The site on the copper chaperone CopZ from Ruoffia poses a mixed chemical problem. Two cysteines sit where a glycine-bearing loop meets a helix, with a methionine and aromatic rings nearby, so a binder faces both greasy side chains and polar backbone. Here a 93-residue helical minibinder takes it on, with each trial built on the running best and compared with it. All structures and effects come from computer prediction, and none is measured.

Target: MKKEQFEVAGMGCMNCSKTIQNTLSNLDGVSDATVDFANKTADVTYDDTVVSKVDMLTAVSDAGYQLL

Starting binder: SPVTERDLERIIDRIESIIDELRRNGDLDAELIQRLDDAVADLHDMVQEAKKQGLSEELIRRGQRLQEASADMFTRYIRQNGGAAAAALAARS

Co-folded model of the target and the binder:
Amino acid sequence: MKKEQFEVAGMGCMNCSKTIQNTLSNLDGVSDATVDFANKTADVTYDDTVVSKVDMLTAVSDAGYQLL
Amino acid sequence: SPVTERDLERIIDRIESIIDELRRNGDLDAELIQRLDDAVADLHDMVQEAKKQGLSEELIRRGQRLQEASADMFTRYIRQNGGAAAAALAARS
Repeated sequence: MKKEQFEVAGMGCMNCSKTIQNTLSNLDGVSDATVDFANKTADVTYDDTVVSKVDMLTAVSDAGYQLL
Repeated sequence: SPVTERDLERIIDRIESIIDELRRNGDLDAELIQRLDDAVADLHDMVQEAKKQGLSEELIRRGQRLQEASADMFTRYIRQNGGAAAAALAARS
């Protein structure tokens, strides 16, 4: 399991942060995703043999936000 | 679902009205904060659809600036009311 913190852009509301958190948590290989609205960060725990950073960036971009 | 430029103008006006009411009251009213959060989430979806449709870039940027202004209000609400308020707000989706 790998733990990584990403910067998040485009988060304008609390519902938006929940959408990002759910988007990441629903990816196969992600065991935990915690989004901090005030700090604009996402802390993700994932299996890098199952899911890639590109997969996570793409999923969040499809939801209309940006993952660094 | 298709969005018109008038739809964007209406949601922007509604959000500005909610923000004005919050400022006038001097309190962070939980019901108004919830209405603001719901409206800004709707604005986000409308902006994404407007980009796909190629609507006015100026109107889209107005919406994005309003999202940023609203984010400042949510941050202050969270800091004044603690993490429990933030969790309660997020749970309503």

The binder starts with helix 2 running past the target's C13, M14, N15, G64 and Y65. Helix 3 covers the target's G12 and F37, and helix 4 reaches its M14 and K18.

## Trial 1: positions 41, 44 and 78

After changing A to F at position 41, H to T at 44 and I to Y at 78, the binder is predicted to bind more loosely. Its H44 had hydrogen-bonded to the target's Y65 and A63 backbone, I78 had rested on M14, and A41 had grazed C13 and N15. The variant cannot be placed reliably, so lost reach at 44 and crowding from the new rings are only guesses.

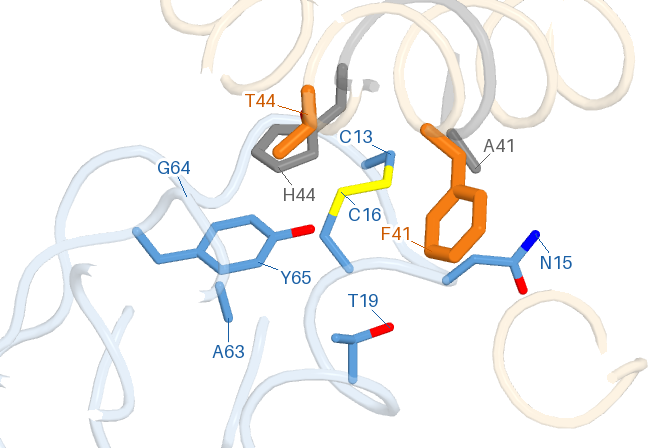
H to T at 44 and A to F at 41 near the target's C13, N15 and Y65, with old side chains gray, new ones orange and target residues blue. Here and below, any dashes link polar atoms that lie close in one sampled model; the text goes by what most predictions agree on, which may be fewer bonds.

## Trial 2: positions 70 and 71

Taken together, S to N at position 70 and A to D at 71 are expected to disfavor binding. Both original residues are small and face the target's G12, with A71 lying against it. The new binding mode is uncertain, but there may be little room here for larger or charged groups.

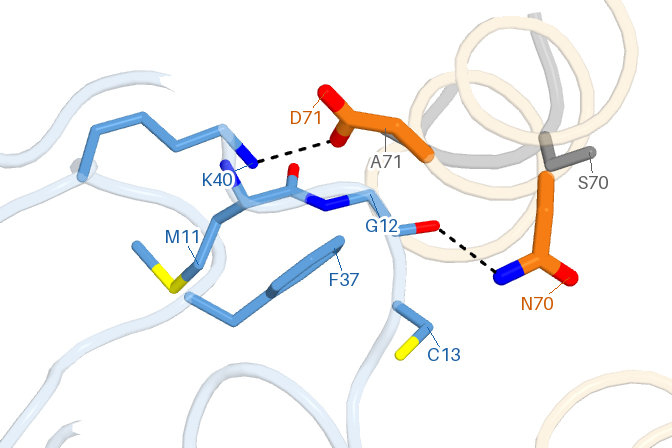
S to N at 70 and A to D at 71 beside the target's M11, G12 and F37.

## Trial 3: position 91

A to G at position 91 leaves an equally good binder, by prediction. The alanine only brushed the target's K18 and glycine drops that contact, while the binder's F74 picks up M14. The methyl group seems dispensable, and the starting design stays.

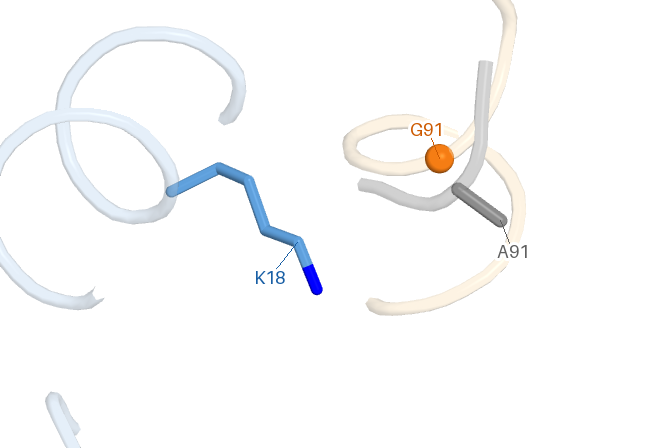
A to G at 91 near the target's K18.

## Trial 4: positions 67 and 71

Changing Q to M at position 67 and A to L at 71 is likely a setback. Q67 skimmed the target's G12 and A71 sat against it. No dependable arrangement emerges for the variant, though leucine could be holding helix 3 away from the loop.

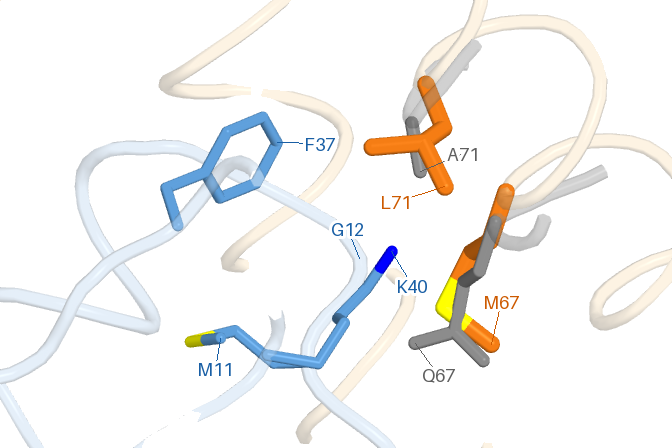
Q to M at 67 and A to L at 71 by the target's G12, F37 and K40.

## Trial 5: position 74

For F to E at position 74, the predicted binding verdict is favorable. The ring lay against the target's G12, C13 and F37. Glutamate keeps C13 and F37 and adds a hydrogen bond to the M14 backbone, plausibly because its carboxylate suits the exposed amide groups at the start of a helix.

Elsewhere, the binder's S70 bonds to the G12 backbone, V40 meets G12 and T75 meets A38, while D37 loses its bond to the N15 backbone. This becomes the running best.

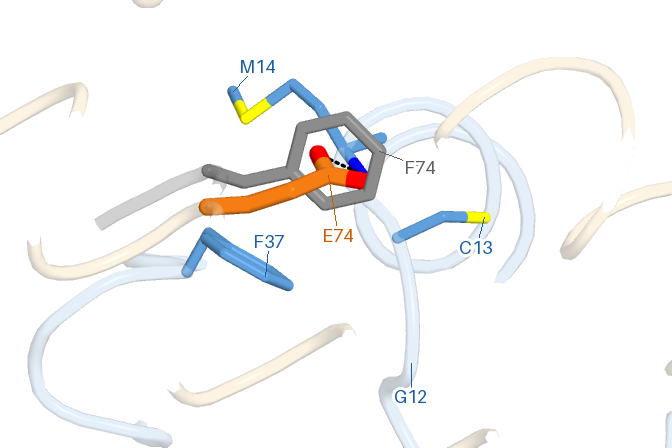
F to E at 74 among the target's G12, C13, M14 and F37.

## Trial 6: positions 41 and 90

After A to S at position 41 and A to L at 90, the binder is predicted to bind tighter. Where alanine hardly reached the target's N15, serine touches it and forms a hydrogen bond. Position 90 trades a backbone bond with K18 for a hydrophobic contact with M14, which the binder's L89 gives up. Either change could be responsible, and both carry forward.

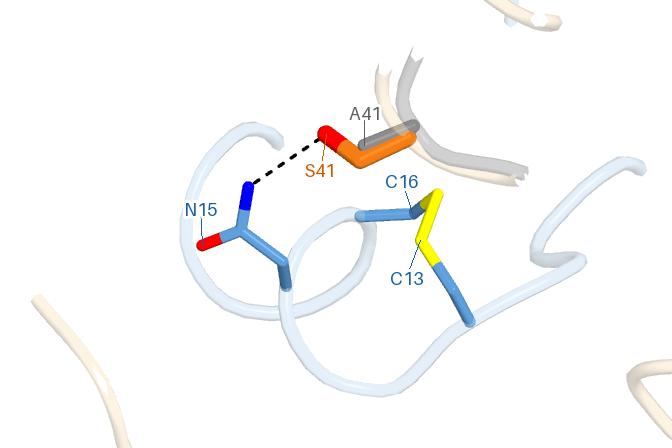
A to S at 41 next to the target's C13, N15 and C16.

## Trial 7: position 37

Taken on its own, D to Y at position 37 is computed to disfavor binding strongly. The aspartate lay against the target's M14 and hydrogen-bonded to the backbone of M14 and N15. The variant has no trustworthy placement, but a bulky, neutral tyrosine seems a poor substitute for a compact carboxylate.

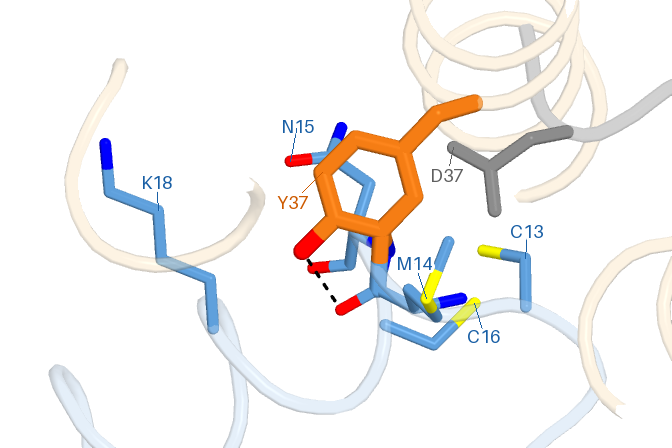
D to Y at 37 facing the target's C13, M14 and N15.

## Trial 8: position 88

A to E at position 88 leaves predicted binding about as strong as before. Neither residue holds on to the target from this spot on helix 4, so the added charge probably has nothing to act on. The change is not kept.

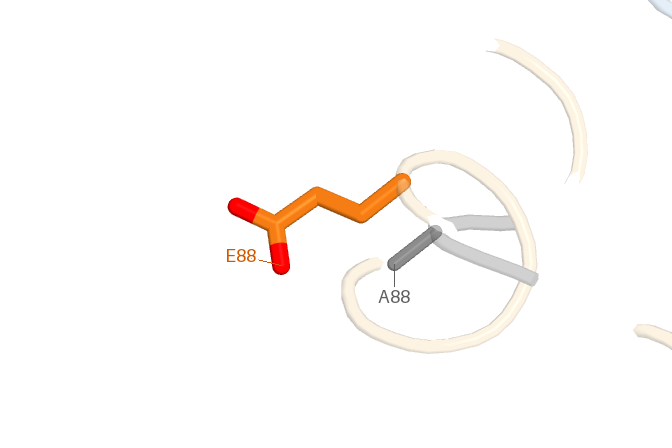
A to E at 88, with no target residue close enough to show.

## Trial 9: position 48

Q to M at position 48 is likely a wash. Glutamine touches the target's G64, and methionine extends that to A63. The wider contact brings no evident benefit, so glutamine stays.

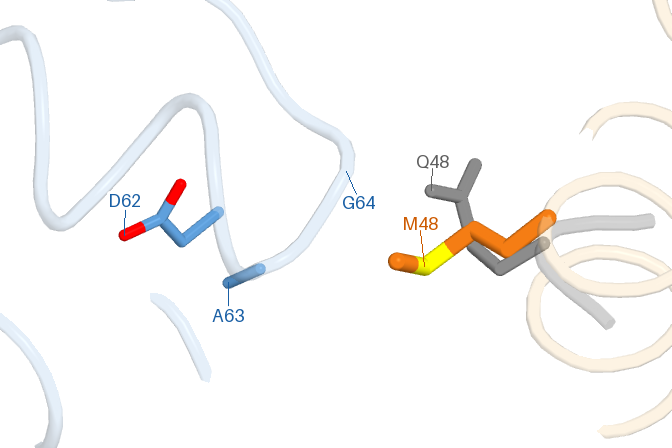
Q to M at 48 alongside the target's A63 and G64.

## Trial 10: positions 25, 35 and 38

For N to G at position 25, R to Q at 35 and D to K at 38, the computed verdict is favorable. None of these loop and helix 2 positions has a lasting contact with the target just before or after. The binder's R79 does gain a hydrogen bond to N39, and A87 meets M14, but any link to the changes is indirect. All three join the running best.

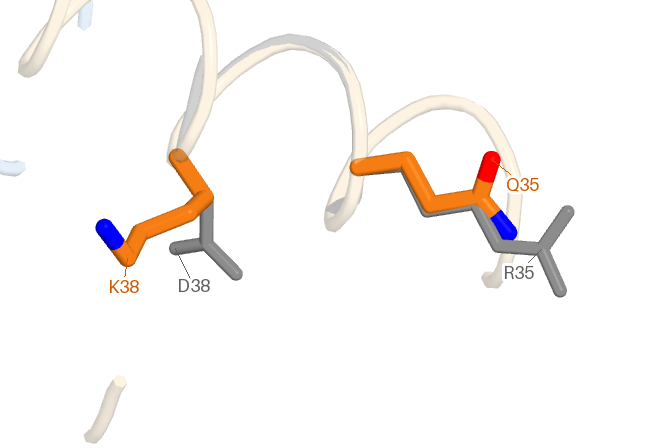
D to K at 38 and R to Q at 35, with no target residue within range.

## Trial 11: positions 70, 71 and 74

After S to W at position 70, A to I at 71 and E to D at 74, the binder is expected to bind far more loosely. S70 and the backbone of A71 had bonded to the target's G12 backbone, and E74 to that of M14. The new geometry is unreliable. Bulk may block the approach to G12, and aspartate may fall short of M14.

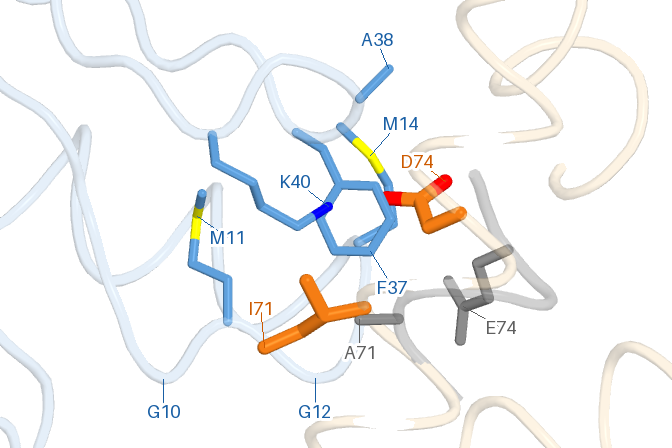
A to I at 71 and E to D at 74 near the target's G12, M14 and F37, with the variant overlaid on the earlier design's pose.

## Trial 12: position 48

Tried on the updated running best, Q to M at position 48 appears binding-neutral in the prediction. Methionine again adds the target's A63 to the G64 contact, and is again left behind.

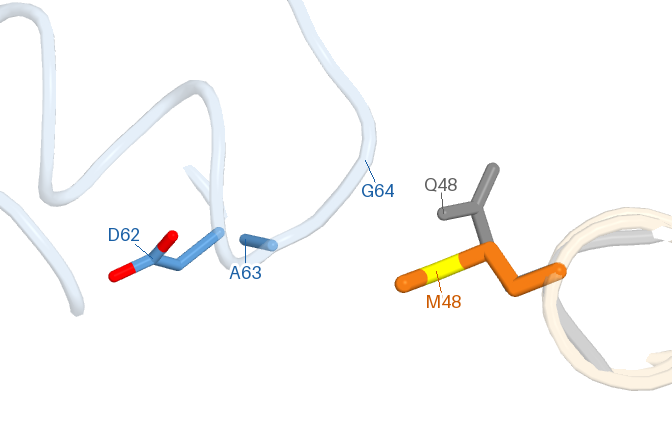
Q to M at 48 near the target's D62, A63 and G64.

## Trial 13: positions 30, 37 and 74

A to P at position 30, D to N at 37 and E to F at 74 leave a much weaker binder, as modelled. N37 still bonds to the target's M14 backbone but loses that of N15. F74 regains G12 and loses its M14 bond, while the binder's S41 and S70 lose their bonds to N15 and G12. Removing both carboxylates is a plausible cause, although proline, away from the target, could also disturb helix 2.

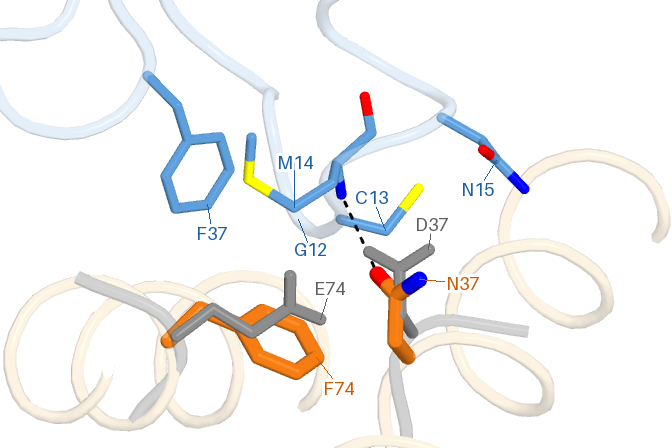
E to F at 74 and D to N at 37 around the target's C13, M14 and N15.

## Trial 14: position 79

R to P at position 79 is likely a major setback. Arginine's hydrogen bond to the target's N39 disappears, and the binder's T75, I78 and S41 lose their resting contacts with A38, F37 and N15, respectively. Such scattered losses suggest that proline, which lacks a backbone NH, distorts helix 3.

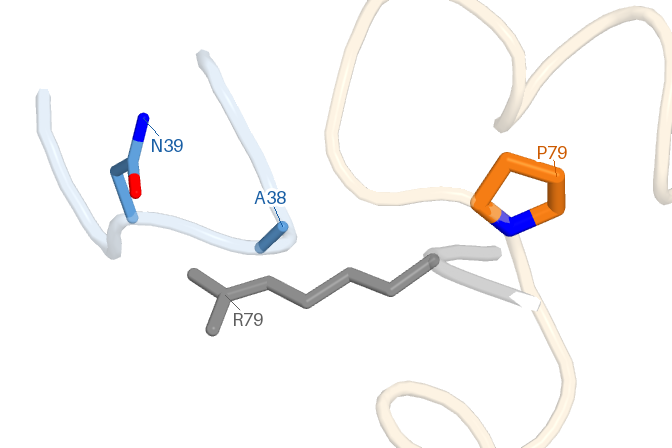
R to P at 79 beside the target's A38 and N39.

## Trial 15: position 83

For G to P at position 83, the predicted verdict is favorable, making this the running best. Neither residue engages the target, and the binder even loses R79's bond to N39 and A87's contact with M14. The contacts do not explain the gain, though proline may stiffen this end of helix 4. The result also suggests that the N39 bond was not the main loss in trial 14.

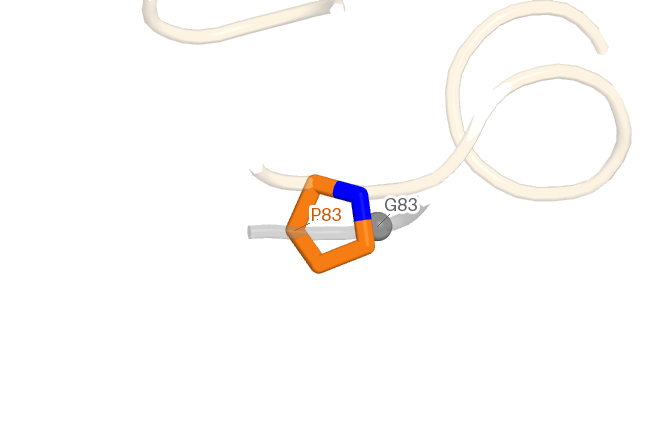
G to P at 83, with no target residue near enough to draw.

## Trial 16: positions 33, 44 and 86

After I to Y at position 33, H to E at 44 and A to T at 86, the binder is predicted to bind much more loosely. E44 keeps the bond to the target's Y65 but trades A63 and G64 for C16 and the G12 backbone. Positions 33, 86 and the unchanged D37 stop resting on or brushing M14, and Q48 leaves G64. The interface seems to shift, with no single change clearly at fault.

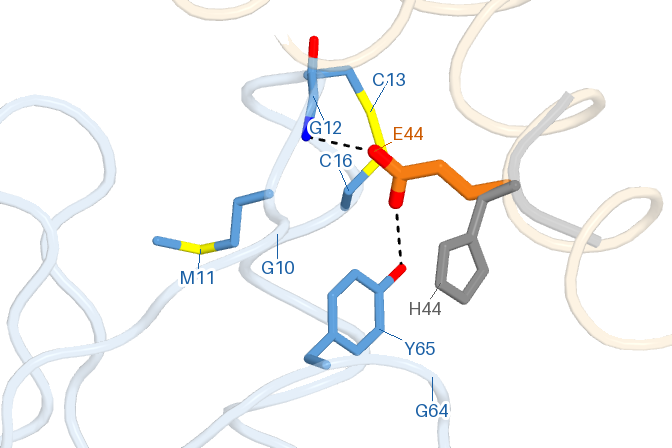
H to E at 44 among the target's G12, C16, G64 and Y65.

## Trial 17: positions 48 and 89

Together, Q to M at position 48 and L to V at 89 are computed to be binding-neutral. M48 adds the target's A63, and V89 reaches M14, which leucine no longer did. More contact need not mean better predicted binding, and neither change is kept.

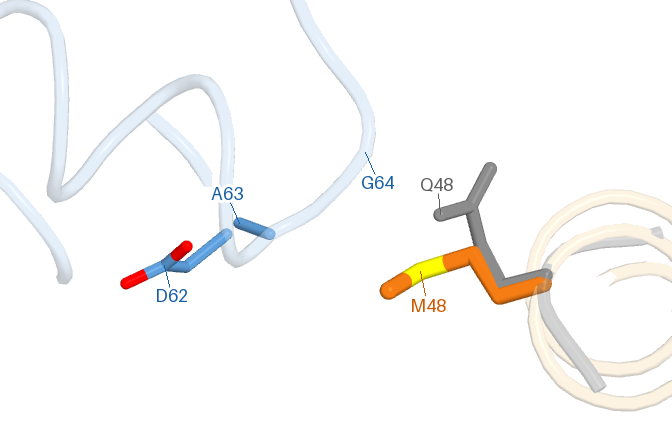
Q to M at 48 facing the target's A63 and G64.

## Trial 18: positions 37, 67 and 86

D to E at position 37, Q to S at 67 and A to H at 86 leave a far weaker binder in the prediction. E37 keeps the backbone bonds to the target's M14 and N15 and adds C13, while S67 still skims G12 and H86 still touches M14. However, the binder's A71 and E74 lose their bonds to the G12 and M14 backbone. The longer acid or the larger histidine may be nudging helix 3 out of position.

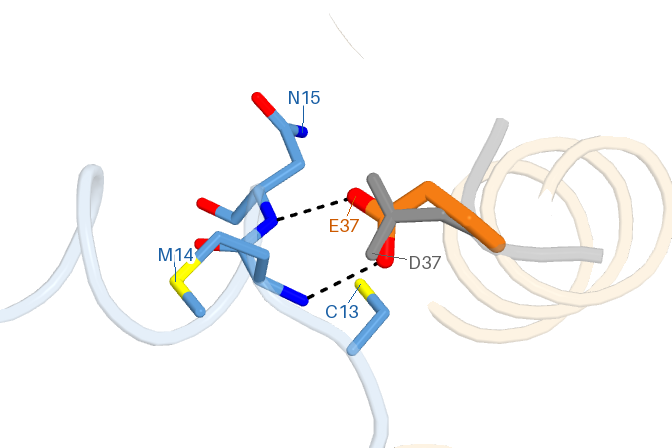
D to E at 37 against the target's C13, M14 and N15.

## Trial 19: positions 71 and 86

Changing A to L at position 71 and A to V at 86 is likely a large setback. L71 lies against the target's F37 and K40, giving up alanine's contact and backbone bond with G12. V86 stays on M14, and the binder's T75 loses a hydrogen bond to K40. Crowding at 71 fits the earlier trials, though that position is never changed alone.

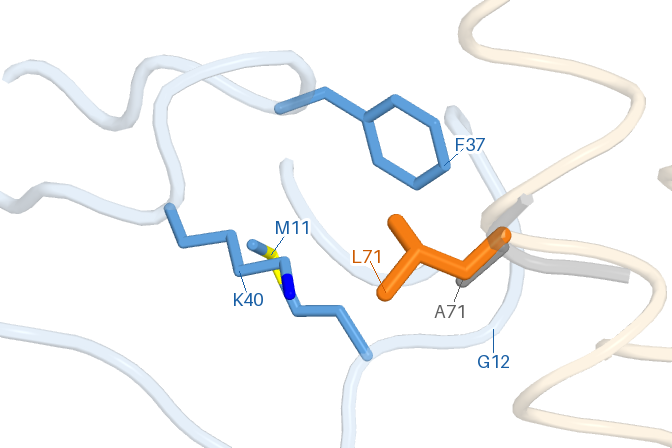
A to L at 71 near the target's G12, F37 and K40.

## What this target wants

The best design overall comes from trial 15, with a confidently modelled interface and far better predicted binding than the start. It carries G25, Q35, K38, S41, E74, P83 and L90.

Final binder: SPVTERDLERIIDRIESIIDELRRGGDLDAELIQQLDKAVSDLHDMVQEAKKQGLSEELIRRGQRLQEASADMETRYIRQNGPAAAAALLARS

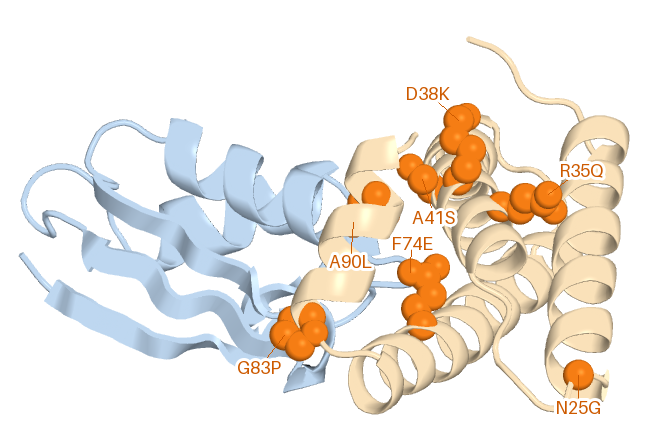
The whole final complex, with the target pale blue, the binder pale orange and side chains that differ from the start as orange spheres.

Above all, the predictions favor a binder that satisfies the target's backbone from G12 to N15. That means aspartate at binder position 37 and glutamate at 74, each backed by a single-change trial, with small S70 and A71 close against G12.

Around this center, the favored design uses V40 against the target's G12 and C13, and H44 to bond with A63 and Y65. The binder's I78, A86 and L90 surround M14, while T75 and R79 bond to K40 and the A38 backbone. Position 48 accepts glutamine or methionine, and S41's bond to N15 does not persist in the final model.

The predictions argue against tyrosine at 37 and proline at 79, although proline suits 83. Less directly, since these changes came in groups, they discourage altering the length or charge of either key acid, replacing H44, or enlarging 70, 71 or 86.